# Nanobody variants against a Bacillota nucleotidyltransferase domain protein

The target was a polymerase beta nucleotidyltransferase domain-containing protein from Bacillota.

Target sequence: MGKLETSGIRPIVIKEITEFAKEYGLKEVILFGSRARGDYERASDIDLAVRSGRIDEFTIAVKEETSTLLDFDVIDLEQPLQEKLRDSIQREGVLIYEEV

Starting nanobody, numbered sequentially: QVQLQESGGGLVQPGSSLRLSCAASGFTFSKYGMHWVRQAPGKGPEWVSIIFGREGPTNYATSVKGRFSISRDNPSKTLYLQMNSLRPEDSAVYYCARKRRNKPGGSGGLDSNIYRGQGTQVTVSS

Backbone model:
Amino acid sequence: MGKLETSGIRPIVIKEITEFAKEYGLKEVILFGSRARGDYERASDIDLAVRSGRIDEFTIAVKEETSTLLDFDVIDLEQPLQEKLRDSIQREGVLIYEEV
Amino acid sequence: QVQLQESGGGLVQPGSSLRLSCAASGFTFSKYGMHWVRQAPGKGPEWVSIIFGREGPTNYATSVKGRFSISRDNPSKTLYLQMNSLRPEDSAVYYCARKRRNKPGGSGGLDSNIYRGQGTQVTVSS
């Protein structure tokens, strides 16, 4: 189960994430974790794995300037990741944004 | 230190309007998106609206869209919520809020993600 419709994230927030990804030059944004699996709790964070661009600025923007009370965890796909985490992202990740 | 203080609540009849204000200090107000959040007795916090930083765009929860209008005055560091066509289900304590970059330790519901003030009570009743 990897669809955004079952993530509990409102469509406007997905649009805001995409707009920030474009603004800060990211090449890829993947939702992972409980919201990608669909087994999230009400207050579960939005877990994003991202590639390239100005990731620190993107992270501040999604945390502070989105239409949600949820917090975000943003990890950089180009940095070393624990094997279990990399496998989880590959298995359950849901693409939000990819640079055209 | 981030400080937020809400005012303007009251007891009104259905269909009335109220204008809430929020005085902000302790941060560069114009840089940050500001939110309104409300909480009715026995319920978790409900996000109501955002106005993005630098006088950016606004968004609203579906339940209030078309009735509520968020605005800001950056020179006076003041956030506003104009609430029109009030309904009994709008009754709540209203908080202005700024999202935290980092949560204070460990645990947290949605409250741990924000700075907020003491709130202002809005009661809509006949």

Every structure and outcome here came from computer prediction, with no assay behind it.

## Y to H at position 32

Changing Y to H at position 32, in CDR1, was predicted to improve binding. Tyrosine had only rested against the target's E64, whereas histidine hydrogen-bonded to it, probably a better match for a carboxylate. This mutant became the reference, the design to edit and compare against.

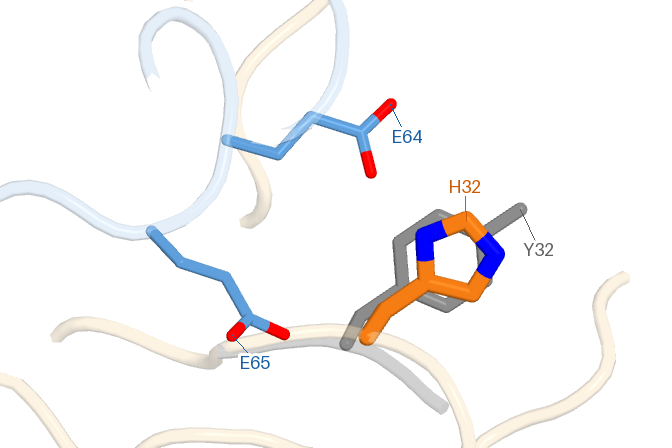
Y to H at position 32 with target E64 and E65, showing the old side chain in gray, the new in orange and target residues in blue. Dashes in these pictures mark polar contacts in a single prediction; the text follows the consensus of the predictions, so the two can differ.

## G to S at position 53

Predicted binding was stronger with G to S at position 53, in CDR2. Serine kept glycine's backbone hydrogen bond to target E65 and added one from its hydroxyl, which likely explained the gain. The edit was kept.

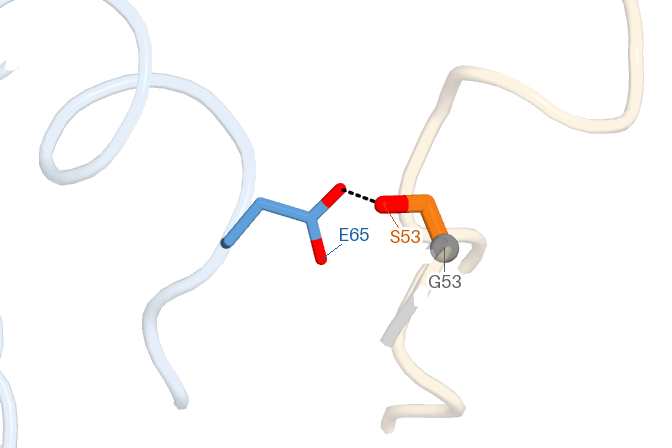
G to S at position 53, with target E65.

## H to N at position 35

H to N at position 35, in CDR1, was predicted to impair binding severely. Histidine had only grazed target E64, T66 and T68. Asparagine made no lasting contact, and the nanobody sat differently on the target. Such light contacts hardly explained the loss, though histidine may have helped shape the binding surface. The reference kept H35.

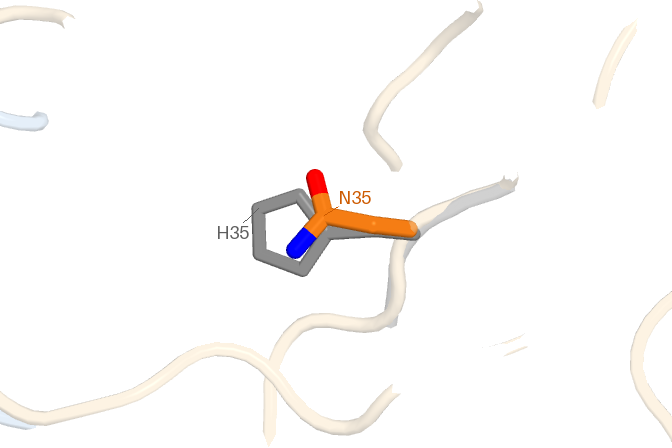
H to N at position 35, with the old binder overlaid on the new pose.

## K to I at position 99

With K to I at position 99, in CDR3, predicted binding was far weaker. Lysine had hydrogen-bonded to the backbone of target K63, T68 and L70 while touching E64 and L69. Isoleucine, whose side chain cannot donate hydrogen bonds, retained only the E64 contact. The binder's R101 also lost its hold on target I60 and K63, and new packing elsewhere apparently could not compensate. Lysine stayed.

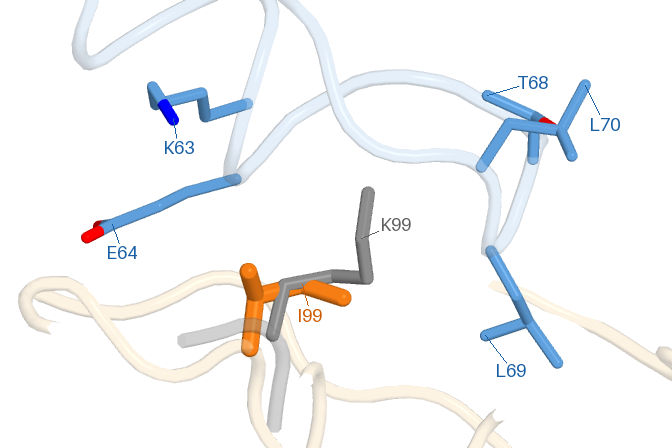
K to I at position 99, with target K63, E64, T68, L69 and L70.

## R to K at position 101

R to K at position 101, in CDR3, weakened predicted binding. The backbone hydrogen bond to target K63 survived, but packing against I60 and E64 disappeared, along with the E64 salt bridge. The binder's G33 also lost its bond to target E65. Positive charge alone seemed insufficient, and the edit was dropped.

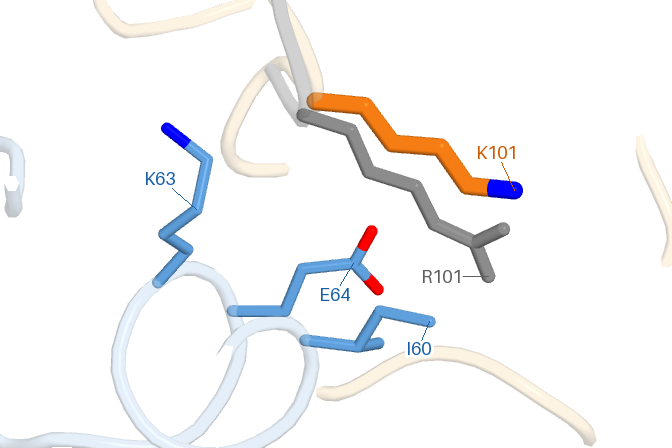
R to K at position 101, with target I60, K63 and E64.

## S to P at position 53

Predicted binding fell sharply with S to P at position 53. Proline has neither a hydroxyl nor a backbone NH, which probably explained why both hydrogen bonds to target E65 gave way to simple packing. The binder's I50 and R54 also let go of target S67 and E23, respectively. Serine remained.

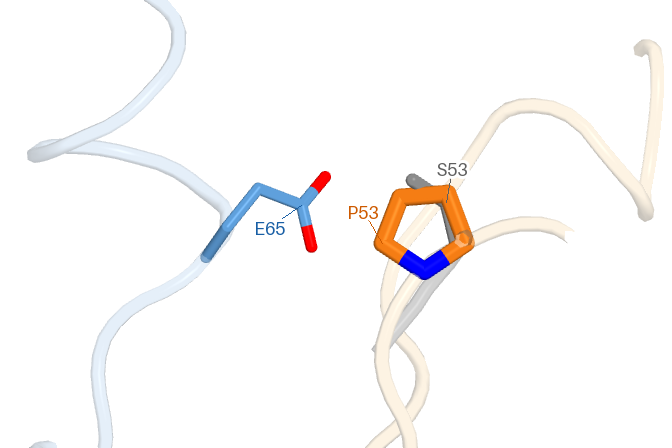
S to P at position 53, with target E65.

## K to R at position 99

K to R at position 99 was predicted to impair binding. Arginine preserved the bonds to the target backbone and added a salt bridge to target D71, but leaned on K63 in place of L69. The contacts gave no clear cause, though its broad tip may have fitted less well than lysine's compact amine. The edit was discarded.

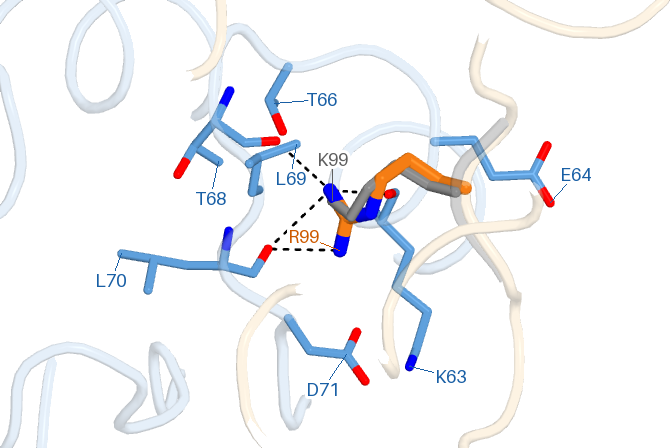
K to R at position 99, with target residues including K63, T68, L69, L70 and D71.

## K to R at position 103

K to R at position 103, in CDR3, left predicted binding about the same. Arginine maintained the salt bridge to target D45 and formed another with D71. Either cation seemed to suit this acidic patch, and the reference kept lysine.

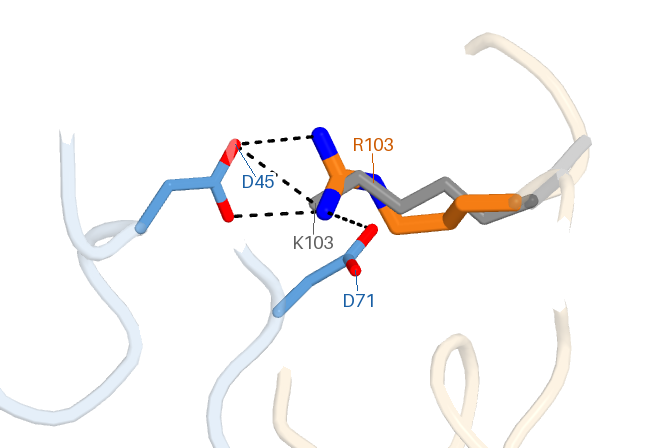
K to R at position 103, with target D45 and D71.

## R to N at position 101

Predicted binding held steady with R to N at position 101. Asparagine gave up the contact with target I60 and the E64 salt bridge, but lay against K63 and E64 and hydrogen-bonded to E64. The binder's H35 and W47 also gained contacts. Given lysine's result, engaging target E64 seemed to matter more than charge. Arginine was retained.

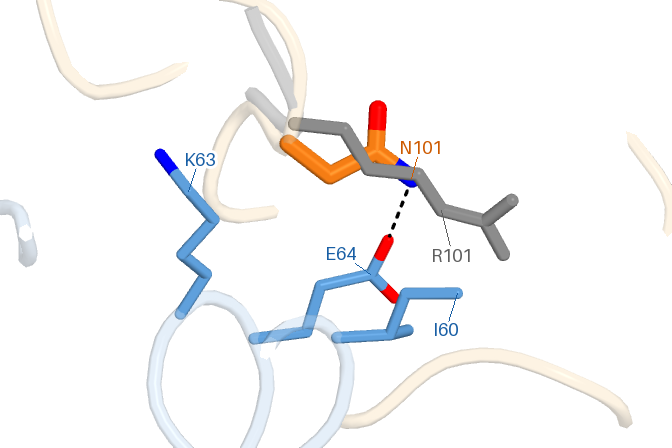
R to N at position 101, with target I60, K63 and E64.

## G to Y at position 33

G to Y at position 33, in CDR1, made predicted binding much weaker. Tyrosine pressed against target E65 without glycine's backbone hydrogen bond, and the binder's F52 and S53 lost their E65 contacts too. The ring probably crowded the glutamate away from its partners. Glycine stayed.

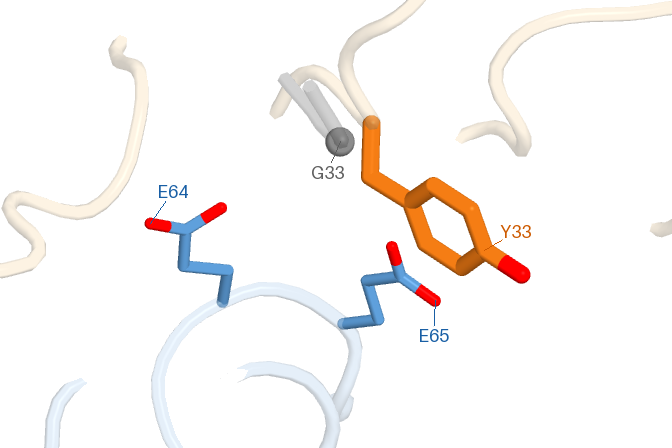
G to Y at position 33, with target E64 and E65.

## E to G at position 55

The mutant with E to G at position 55, in CDR2, had weaker predicted binding. Neither residue touched the target consistently. Elsewhere, the binder's R54 lost its salt bridge to target E23, while binder H35 and F52 gained contacts. These mixed changes left the cause unclear, although glycine may have loosened the loop. The edit was not kept.

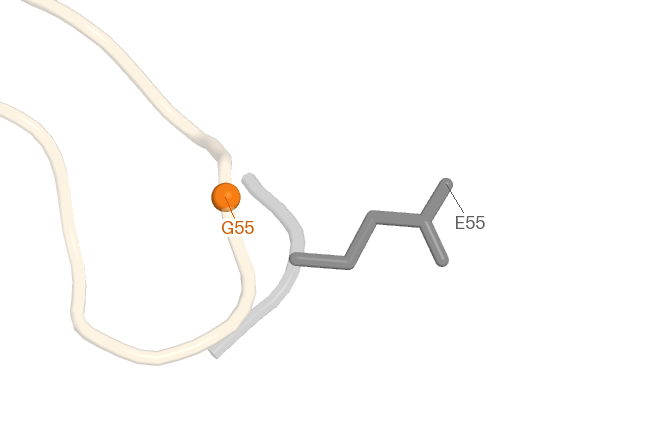
E to G at position 55, with the old binder overlaid on the new pose.

## F to R at position 52

F to R at position 52, in CDR2, was predicted to improve binding. Phenylalanine had simply lain against target E65. Arginine did so too, while hydrogen-bonding to the E65 backbone and forming a salt bridge with target E16. A long, positive donor plausibly suited this acidic surface better than a nonpolar ring. The binder's H35 and R54 also gained hydrogen bonds, to the target's E64 backbone and Y24 respectively. This mutant became the reference.

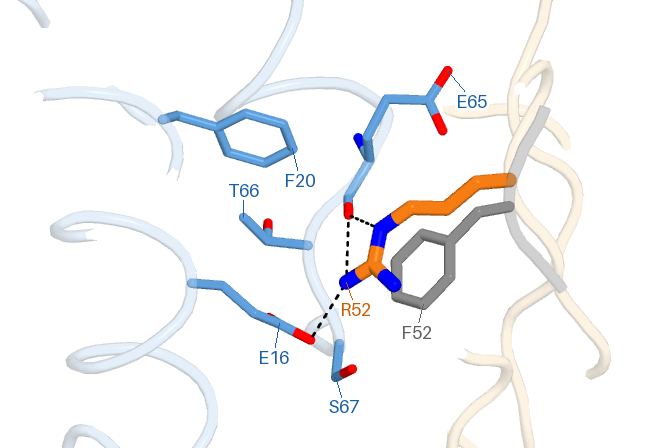
F to R at position 52, with target E16, F20, E65, T66 and S67.

## S to R at position 53

S to R at position 53 made little difference to predicted binding. Arginine kept the backbone bond to target E65, replaced the hydroxyl's bond with a salt bridge and hydrogen-bonded to target Y24. Contacts lost by the binder's P45, W47 and I50 may have offset those gains. The reference kept serine.

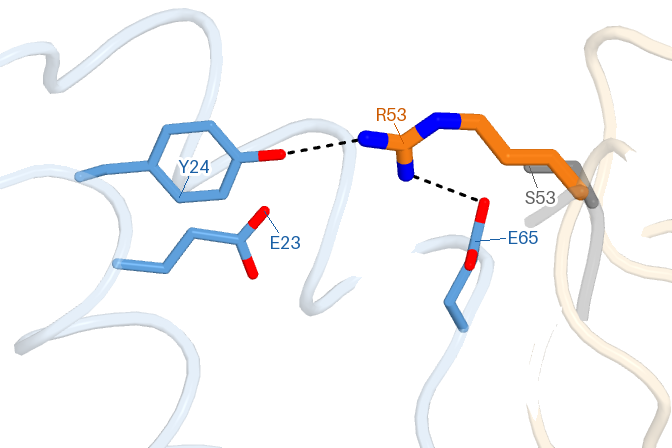
S to R at position 53, with target E23, Y24 and E65.

## G to H at position 33

Predicted binding was far weaker after G to H at position 33. Histidine touched target E64 and E65, but the backbone bond to E65 vanished. The binder's H32 lost its bond to target E64, and binder I50 parted from target T66 and S67. As with tyrosine, there seemed to be no room for a ring, and the edit was dropped.

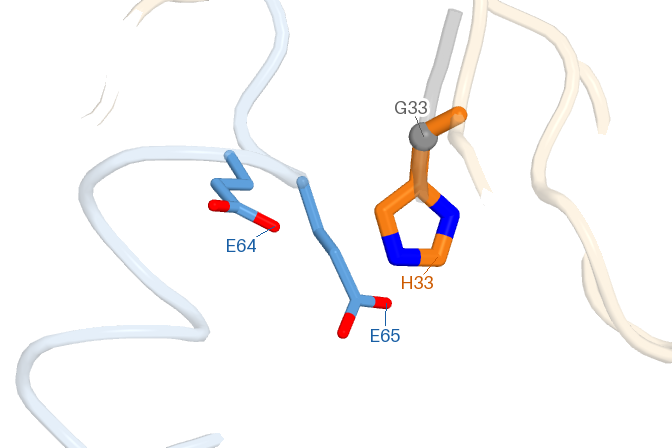
G to H at position 33, with target E64 and E65.

## R to Y at position 54

With R to Y at position 54, in CDR2, predicted binding was essentially unchanged. Arginine had formed a salt bridge with target E23 and a hydrogen bond with Y24, while tyrosine found no stable partner. Those bonds therefore looked dispensable, though the reference retained R54.

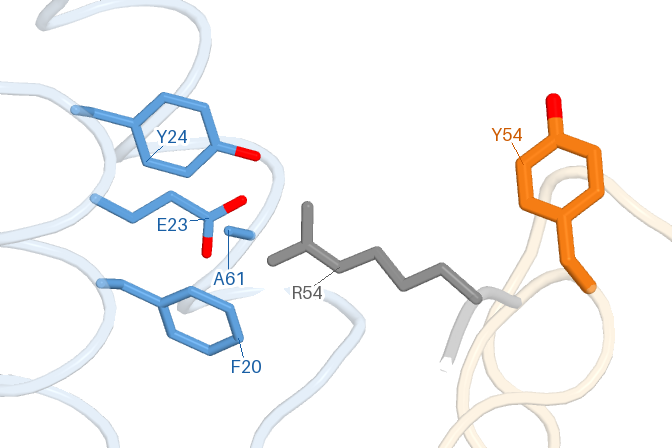
R to Y at position 54, with target F20, E23, Y24 and A61.

## P to F at position 57

P to F at position 57, in CDR2, was predicted to be roughly neutral. Proline had no persistent target contact, and phenylalanine merely brushed target E16, suggesting a position at the rim of the interface. Proline stayed.

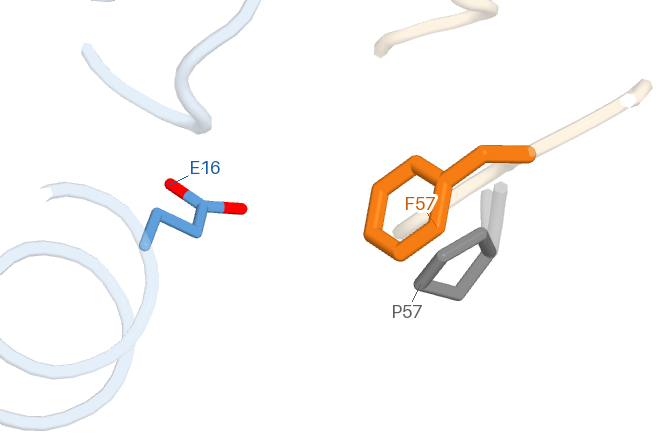
P to F at position 57, with target E16.

## R to V at position 52

R to V at position 52 was predicted to impair binding. Valine still touched target E65, but offered neither the E16 salt bridge nor the bond to the E65 backbone. Like the comparison with phenylalanine, this pointed to arginine's polar contacts as its advantage. The edit was discarded.

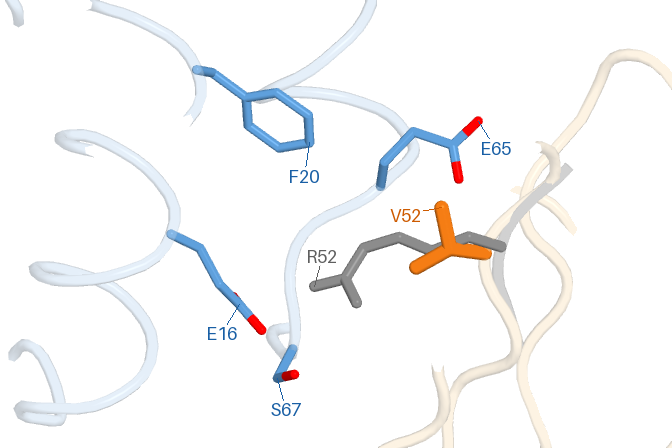
R to V at position 52, with target E16, F20, E65 and S67.

## N to V at position 59

Predicted binding was about the same with N to V at position 59, in CDR2. A hydrogen bond to target S67 became a packing contact, and either seemed adequate. The reference kept asparagine.

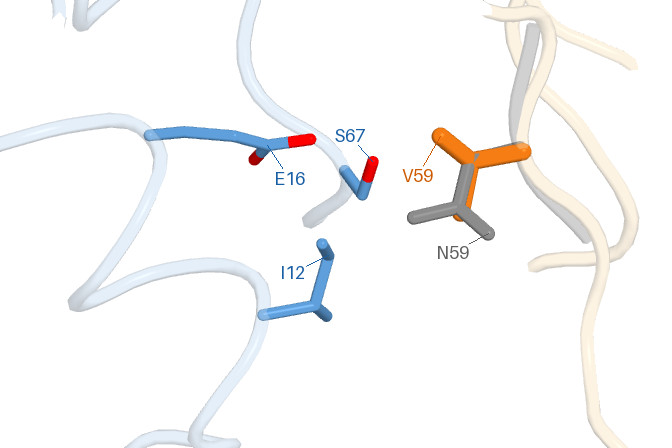
N to V at position 59, with target I12, E16 and S67.

## The combined edits at positions 32, 52 and 53

The best design carried Y to H at position 32, F to R at position 52 and G to S at position 53. Its predicted binding was far stronger than the starting nanobody's, and its interface was modelled with confidence.

Final sequence: QVQLQESGGGLVQPGSSLRLSCAASGFTFSKHGMHWVRQAPGKGPEWVSIIRSREGPTNYATSVKGRFSISRDNPSKTLYLQMNSLRPEDSAVYYCARKRRNKPGGSGGLDSNIYRGQGTQVTVSS

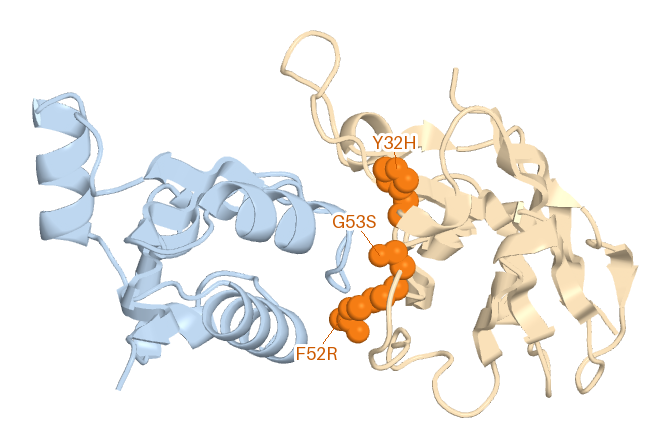
The final complex, with the target in pale blue, the binder in pale orange and the side chains that differ from the start as orange spheres.

## What this target wants from a binder

The predictions favored hydrogen-bond donors around the target's acidic residues: binder H32 for target E64, serine or arginine at binder position 53 for E65, and binder R52 spanning E16 and E65. In CDR3, they favored lysine at 99 against the target backbone, and arginine or asparagine at 101 to engage target E64. The binder's V37, W47 and L110 supplied hydrophobic packing around target L69, although no edit tested them.

Binder positions 54, 57, 59 and 103 each tolerated the substitution tried, and extra salt bridges did not reliably help. The predictions argued against glycine at 55, nonpolar residues at 52, and swapping lysine and arginine at 99 or 101. They most strongly disfavored rings in place of glycine at 33, asparagine in place of histidine at 35, proline at 53 and isoleucine at 99.